# An antibody Fv against GroES, one side chain at a time

## The starting design and how it sat

We began with an antibody Fv modelled against the strands and loops of GroES, the co-chaperonin from Thermosipho melanesiensis. Every structure here, and the effect of every mutation, came from computational prediction rather than measurement.

The target sequence: MKVRPLGARLLIKPIQEEKRTEGGIVLPDTAKEKPMKAEVVAVGNLEDSDVDIVVGDKVIFSKYSGTEIKIEDDDYIIIDVEDILAKIED

The starting design: VH: QVQLQESGGGLVNLGGSMTLSCVASGFTNNYGVMSWVRQTPEKTLELVAAISAFGMNLYYPDTLKGRVTISRDNAKKTLYLQMSSLNFEDTALYYCAREDKEINVMGYWGQGTTVTVSS VL: DIELTQSPPSLPVSLGDQVSISCRSSQSVVSSNGKTRLHWYLQKPGQSPKLVIYKVSNRASGVPDRFSGSGSGTDFTLKISRVAAEDLGLYFCSQSLELSLTFGSGTKLEIK

The two are predicted to dock like this:
Amino acid sequence: MKVRPLGARLLIKPIQEEKRTEGGIVLPDTAKEKPMKAEVVAVGNLEDSDVDIVVGDKVIFSKYSGTEIKIEDDDYIIIDVEDILAKIED
Amino acid sequence: QVQLQESGGGLVNLGGSMTLSCVASGFTNNYGVMSWVRQTPEKTLELVAAISAFGMNLYYPDTLKGRVTISRDNAKKTLYLQMSSLNFEDTALYYCAREDKEINVMGYWGQGTTVTVSS
Amino acid sequence: DIELTQSPPSLPVSLGDQVSISCRSSQSVVSSNGKTRLHWYLQKPGQSPKLVIYKVSNRASGVPDRFSGSGSGTDFTLKISRVAAEDLGLYFCSQSLELSLTFGSGTKLEIK
Repeated sequence: MKVRPLGARLLIKPIQEEKRTEGGIVLPDTAKEKPMKAEVVAVGNLEDSDVDIVVGDKVIFSKYSGTEIKIEDDDYIIIDVEDILAKIED
Repeated sequence: QVQLQESGGGLVNLGGSMTLSCVASGFTNNYGVMSWVRQTPEKTLELVAAISAFGMNLYYPDTLKGRVTISRDNAKKTLYLQMSSLNFEDTALYYCAREDKEINVMGYWGQGTTVTVSS
Repeated sequence: DIELTQSPPSLPVSLGDQVSISCRSSQSVVSSNGKTRLHWYLQKPGQSPKLVIYKVSNRASGVPDRFSGSGSGTDFTLKISRVAAEDLGLYFCSQSLELSLTFGSGTKLEIK
């Protein structure tokens, strides 16, 4: 079964946090949620968007944005492209 | 080794509140469905609450809605349960359970923490 | 909620016996990807539940081949072909179609 987002939406899969922080100490929190990283699994219709996001891209999004769904026993998020904060580039 | 360790049980007064915690360790994937399942003195198992892998979907049985809250902190690898307005039927052994992502079934269970409601 | 009707509630046995435990669901437990999400757990005295069979017929890691599961429609069976002492305890069927997990009432496998 394959799921394609409708409209200006993405299907993303969150990535586990890596330990690539520069060894810094986690200081008292600002109460603000940390952004999460994800891989883009599918794209909807982005024709009117200024973004060049394609399947396989890695993105940063606000925690708890979008809708969590389970597809064939795996967990994904459908999210509006407007809730994507950044694209990770090499 | 994979472990789930519950804590926070004990004696509570009728009408009181409780908070249970479950710390997960040894998992290579921090994102999996988690739940609280309790075992009554009659040995029946019943779901208390469940939470999806990323925390966006919650489930509570109708009989417990309004007095139960499940939450998770994936950075701390900790699952929480808050219950209020406790009654005698809440006396049980409370298990933390977690999805085994390789088979997509609740395959990991803690030792449980006992809650006893008394007057 | 999906109700699971488990029988019998108690199974007195002799070691070496073949036994079967029945579980019936009140409605389909087949997910949208075609997998039947009906499972079996064993709880030995003083221990937490441990998975024995998942998705009808798959043995969990470390479970001996004397355990087998089967099912058709809403009727499911756990079979133990030669009961050993380590098989004694309380068996539960369980369904996990959605987050709303439910359990059968249990079957106590004990020595006559």

Numbering runs sequentially along each chain and follows no antibody scheme.

The heavy-chain CDR-H2 loop gathered around target Glu68, making hydrogen bonds through backbone and side chains, while its Phe54 and Met56 lay against the neighbouring surface. CDR-H1 reached target Gln16 and Met36, and CDR-H3 met the charged target residues Lys70, Asp73 and Asp75. The light-chain contacts centred on target Asp73.

Each new design carried one mutation and was compared with the parent, meaning the best design up to that point.

## Around target Asp73 and the CDR-H2 contact surface

We first saw heavy-chain N104H, in CDR-H3, where Asn104 had rested against target Asp73 and hydrogen-bonded to its backbone. Built from the starting design, this variant was predicted to be the weaker binder and was set aside. Histidine made the same kinds of contact, so the contacts alone did not explain the loss.

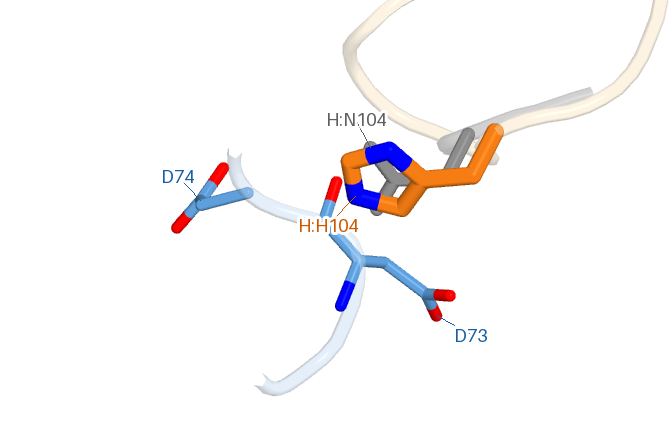
Heavy-chain N104H beside target Asp73 and Asp74, with the old side chain in gray, the new one in orange and target residues in blue. In every panel, a dashed line is a polar contact in that particular model; a bond that most other predictions lack is treated as absent in the text.

Light-chain S32N changed a CDR-L1 serine that only grazed target Met1. The design roughly kept its predicted affinity, and the parent stayed. Asparagine found no lasting partner, which suggested that this position contributed little.

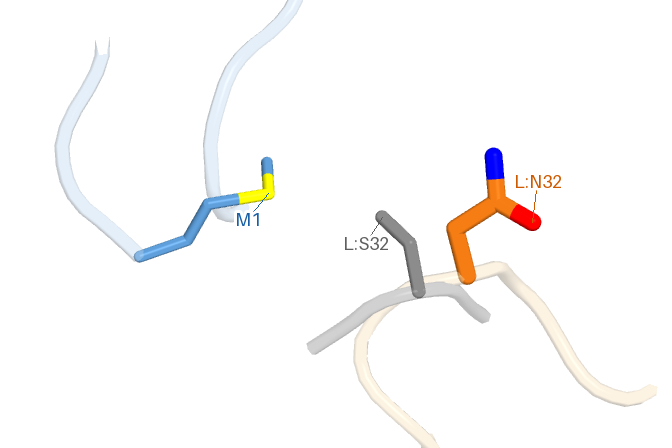
Light-chain S32N near target Met1.

Heavy-chain F54I took us to CDR-H2. Phe54 had nestled against target Pro14, Glu68, Asp75, Tyr76 and Ile77, with its backbone hydrogen-bonded to Glu68. In silico, affinity declined sharply relative to the parent. The variant could not be placed reliably on the target, leaving no new contacts to read. Isoleucine is also hydrophobic, so the likely lesson was about shape: a short, branched side chain could not cover the surface that a broad, flat ring did.

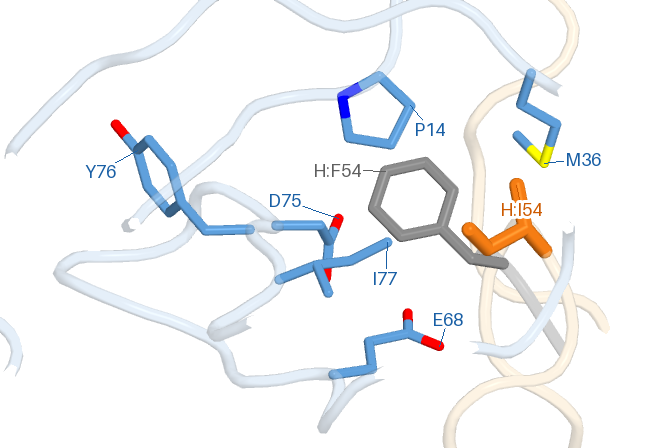
Heavy-chain F54I laid onto the parent's pose, among target Pro14, Met36, Glu68, Asp75, Tyr76 and Ile77.

Light-chain A60F altered a CDR-L2 alanine that had no consistent contact with the target. It yielded a binder expected to grip about as firmly as the parent, and it was not retained. Phenylalanine made no lasting contact either, presumably because it sat too far away for the extra bulk to matter.

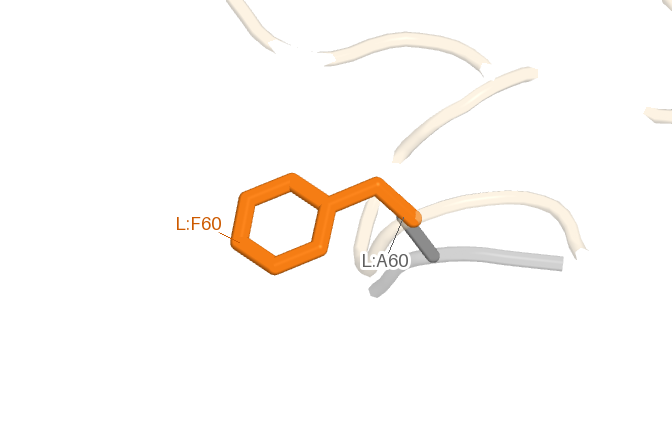
Light-chain A60F, with no target residue close enough to be drawn.

Heavy-chain N104G returned to the asparagine that lay against target Asp73 and bonded to its backbone. The binding outlook was likely neutral, and the parent was unchanged. Glycine lost the hydrogen bond and merely brushed Asp73. Read alongside N104H, this suggested that the bond was dispensable and that the site accepted a smaller residue more readily than a bulkier ring.

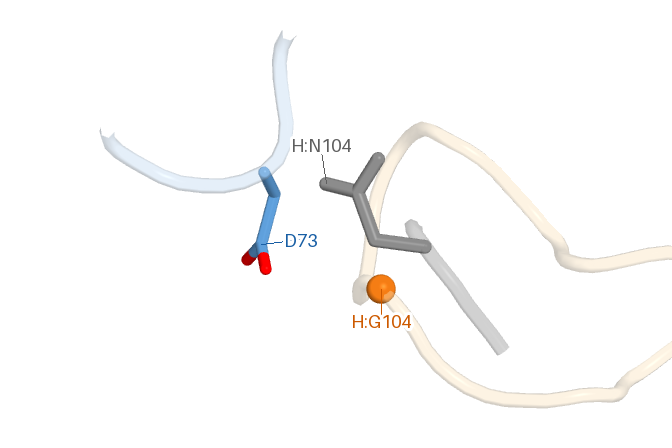
Heavy-chain N104G beside target Asp73.

## The heavy-chain loops facing target Gln16, Glu68 and Lys70

Heavy-chain T28S trimmed a CDR-H1 threonine whose backbone had hydrogen-bonded to target Gln16. The resulting design was computed to be neither stronger nor weaker than the parent, so threonine stayed. Serine held no steady contact, and elsewhere light-chain Lys55 lost its salt bridge to target Asp73. Neither interaction appeared to be decisive.

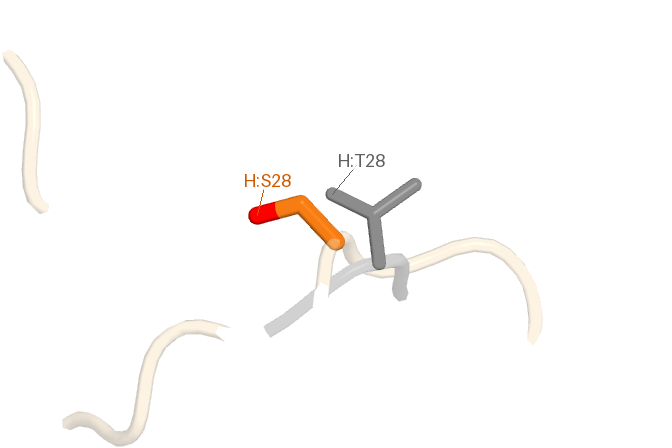
Heavy-chain T28S, with no target residue near enough to appear.

Heavy-chain N57Q lengthened a CDR-H2 side chain that had hydrogen-bonded to the backbone of target Glu68. The variant lost predicted affinity and was dropped. Its position on the target was too uncertain for contacts to be assigned. Glutamine carries the same amide one methylene farther out, so the original bond may have depended on asparagine's exact reach.

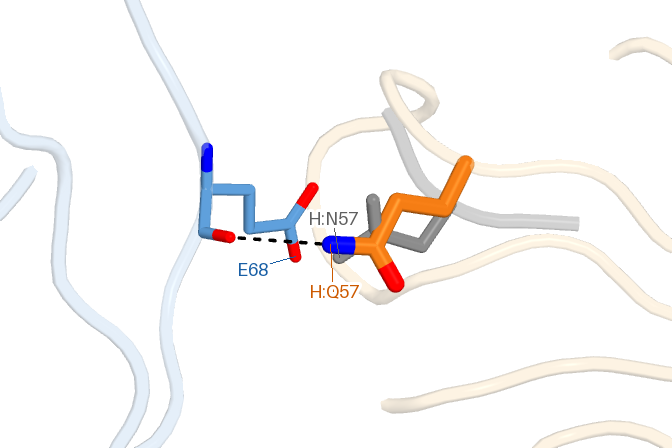
Heavy-chain N57Q beside target Glu68.

Heavy-chain E99A removed a charge from CDR-H3. Glu99 had formed a salt bridge with target Lys70 while sitting close to the like charge of target Asp75. Computed affinity fell far below the parent's, and glutamate was kept. No dependable bound arrangement emerged for the variant. A reasonable inference was that negative charge near Lys70 was worth much more than any repulsion from Asp75, although the glutamate might also have supported the loop's shape.

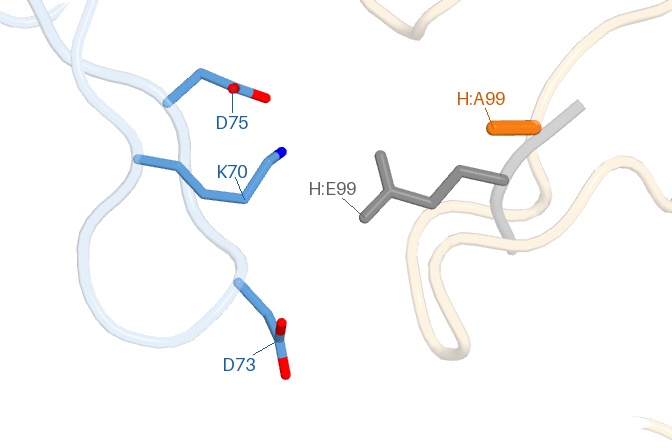
Heavy-chain E99A with target Lys70, Asp73 and Asp75.

Heavy-chain V33E added a charge to CDR-H1, where Val33 had scarcely reached target Lys70. This yielded a binder predicted to grip more firmly, and it became the new parent. Glu33 formed a salt bridge with Lys70, although it too lay near target Asp75. Turning a marginal nonpolar contact into a charge pair probably outweighed that repulsion, in keeping with what E99A had suggested.

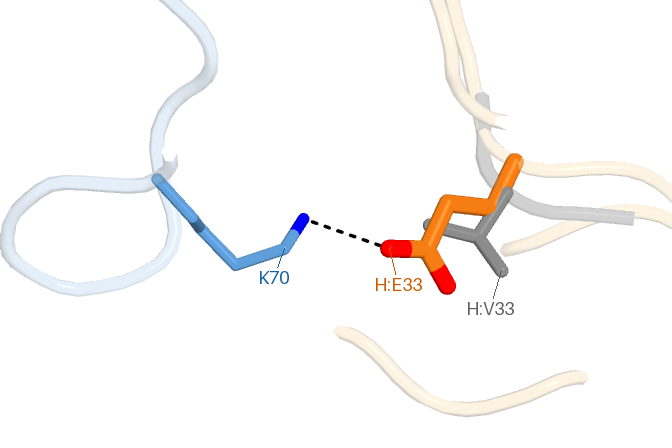
Heavy-chain V33E beside target Lys70.

On that background, heavy-chain Y31F removed the hydroxyl from a CDR-H1 tyrosine that lay against target Pro14, Gln16 and Met36. The binding outlook was likely positive, and the mutation was carried forward with V33E. Phenylalanine kept those contacts and added target Ile15, so a ring without a polar tip may have settled better on this largely nonpolar patch.

The surroundings shifted too. Heavy-chain Asn30 took over from Asn29 in leaning on target Gln16, heavy-chain Lys101 no longer sat close to the like charge of target Lys70, and light-chain Lys35 lost its salt bridge to target Asp73. The benefit therefore need not have come from the ring's own contacts alone.

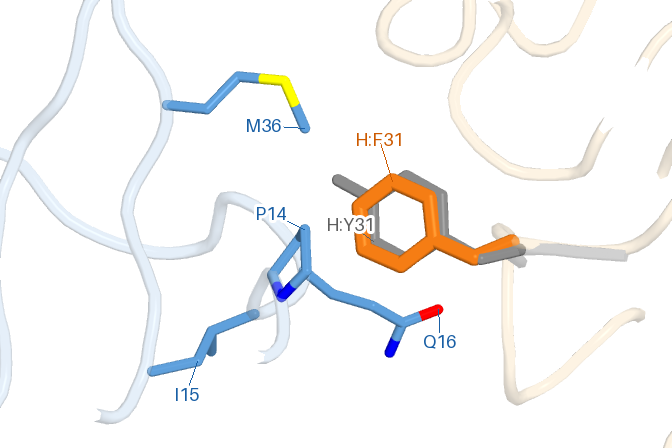
Heavy-chain Y31F among target Pro14, Ile15, Gln16 and Met36.

## CDR-H2 along the target's Glu68 strand

Heavy-chain M56Q replaced a methionine that stretched across target Tyr64, Gly66, Thr67, Glu68 and Ile77, with a backbone hydrogen bond to Glu68. Built from the parent carrying V33E and Y31F, it was modelled as the weaker binder and went no further. Glutamine kept that bond and added others to the backbone of target Ser65 and Glu68, but its packing shrank to Glu68 alone. The new hydrogen bonds apparently did not repay the lost packing, perhaps because a polar group must give up bonds to water to make them.

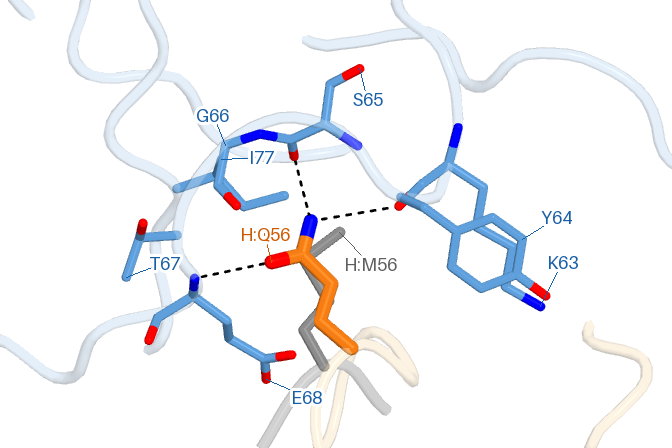
Heavy-chain M56Q alongside target Lys63 through Glu68 and Ile77.

Next door, heavy-chain G55W replaced a glycine whose backbone had hydrogen-bonded to target Glu68. In silico, affinity declined relative to the parent, so glycine stayed. Tryptophan preserved the bond and even reached target Met36 and Lys63. Those additions did not explain the decline, but glycine permits backbone angles that other residues resist, and the loop may have needed that freedom.

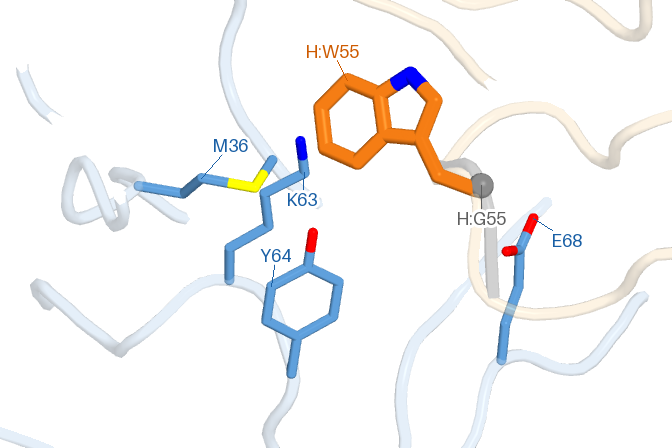
Heavy-chain G55W with target Met36, Lys63, Tyr64 and Glu68.

Heavy-chain G55H put a smaller, more polar ring at the same glycine beside target Glu68. It gave a binder expected to hold the target less firmly than the parent, and it was discarded. Histidine touched and hydrogen-bonded to target Lys63, but the backbone bond to Glu68 disappeared. Since tryptophan had kept that bond and still fared worse, the shared cause was more plausibly added bulk or lost backbone freedom.

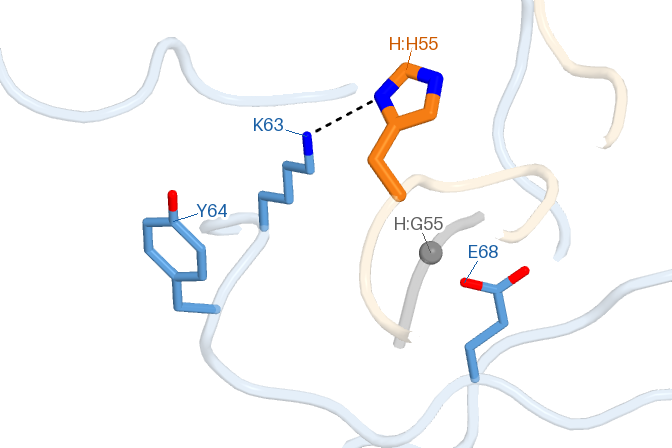
Heavy-chain G55H with target Lys63, Tyr64 and Glu68.

Heavy-chain S52K placed a positive charge where serine had hydrogen-bonded to target Glu68. The predicted grip was far weaker than the parent's, and serine remained. Lysine lay against Glu68 with neither a hydrogen bond nor a salt bridge. Elsewhere, heavy-chain Met56 picked up target Lys63 and Ser65, heavy-chain Glu99 regained a salt bridge to target Lys70 that the parent by then lacked, and light-chain Arg37 lost its bridge to target Asp73. Lysine was probably too long for this spot, disturbing the fit without pairing its charge.

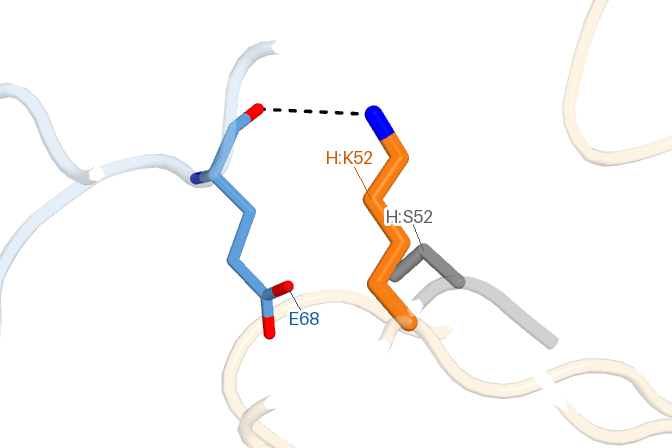
Heavy-chain S52K beside target Glu68.

## CDR-H3 at target Asp75 and CDR-H1 at target Gln16

Heavy-chain K101P exchanged the CDR-H3 lysine that formed a salt bridge with target Asp75. The predicted binding outlook was strongly negative, and the parent stood. Proline made no lasting contact, and light-chain Asn33 lost its hydrogen bond to target Asp73. Both the missing charge and proline's constraint on the backbone could have contributed, and this design could not separate them.

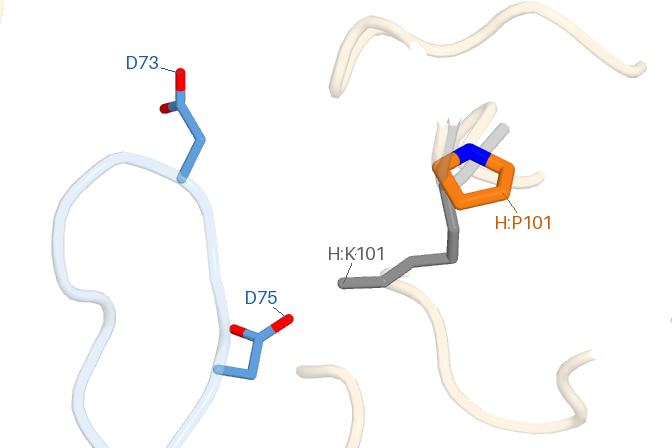
Heavy-chain K101P with target Asp73 and Asp75.

Heavy-chain N30D changed a CDR-H1 asparagine that leaned on target Gln16 and bonded to it through the backbone. The design was predicted to bind neither more strongly nor more weakly than the parent, and it was not adopted. Aspartate kept those contacts and added a side-chain hydrogen bond to Gln16. Heavy-chain Lys76 also met target Asp29, while heavy-chain Lys101 again came near the like charge of target Lys70. These changes may have cancelled, or each may simply have been small.

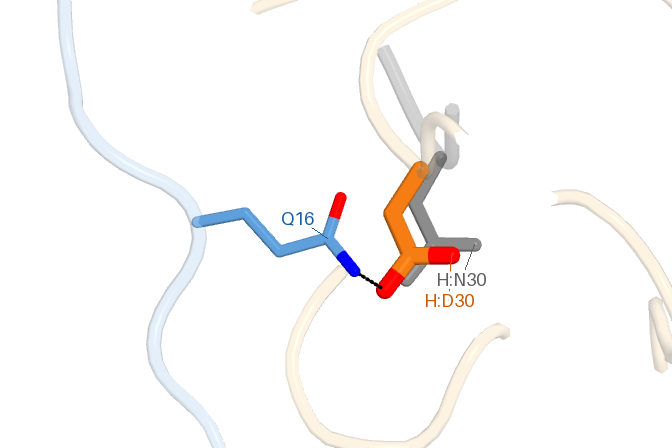
Heavy-chain N30D beside target Gln16.

Heavy-chain T28D revisited the threonine whose backbone bonded to target Gln16. The variant essentially kept its modelled affinity, leaving the parent in place. Aspartate preserved the backbone bond. Together with T28S, this suggested that the side chain here mattered little, at least among small polar residues.

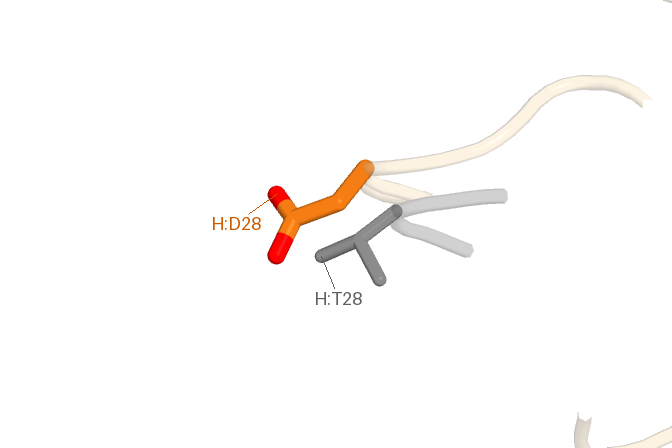
Heavy-chain T28D, with no target residue within drawing range.

## The whole interface

The best design overall carried heavy-chain V33E and Y31F. Its predicted binding was far better than that of the starting design, though the modelled interface was only moderately confident.

The final sequence: VH: QVQLQESGGGLVNLGGSMTLSCVASGFTNNFGEMSWVRQTPEKTLELVAAISAFGMNLYYPDTLKGRVTISRDNAKKTLYLQMSSLNFEDTALYYCAREDKEINVMGYWGQGTTVTVSS VL: DIELTQSPPSLPVSLGDQVSISCRSSQSVVSSNGKTRLHWYLQKPGQSPKLVIYKVSNRASGVPDRFSGSGSGTDFTLKISRVAAEDLGLYFCSQSLELSLTFGSGTKLEIK

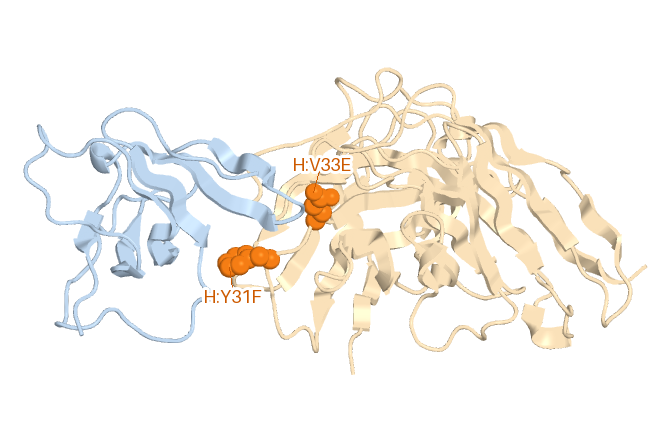
The whole final complex, with the target in pale blue, the binder in pale orange and the side chains from heavy-chain Y31F and V33E as orange spheres.

So what did this target want from a binder? For packing, the predictions favored phenylalanine at heavy-chain 54, against target Pro14, Tyr76 and Ile77, and methionine at heavy-chain 56, spanning target Tyr64 and Ile77. At heavy-chain 31 they preferred phenylalanine to tyrosine. Around target Glu68 they favored a compact hydrogen-bonding loop, with heavy-chain Ser52, Gly55 and Asn57 left intact.

They also favored complementary charge, with glutamates at heavy-chain 33 and 99 and lysine at heavy-chain 101. In the final model, Glu33 paired with target Lys70 and Lys101 with target Asp75. Glu99 no longer held its own bridge, so the case for it rested on the starting background. Light-chain Asn33, Arg37 and Lys55 still engaged target Asp73, but were never mutated.

The substitutions tried at heavy-chain 28 and 30 and light-chain 32 and 60 made little predicted difference, and heavy-chain 104 tolerated glycine but fared worse with histidine. Above all, the predictions argued against enlarging the small CDR-H2 residues, giving up broad aromatic or nonpolar packing even in exchange for hydrogen bonds, and removing the charged side chains at heavy-chain 99 and 101.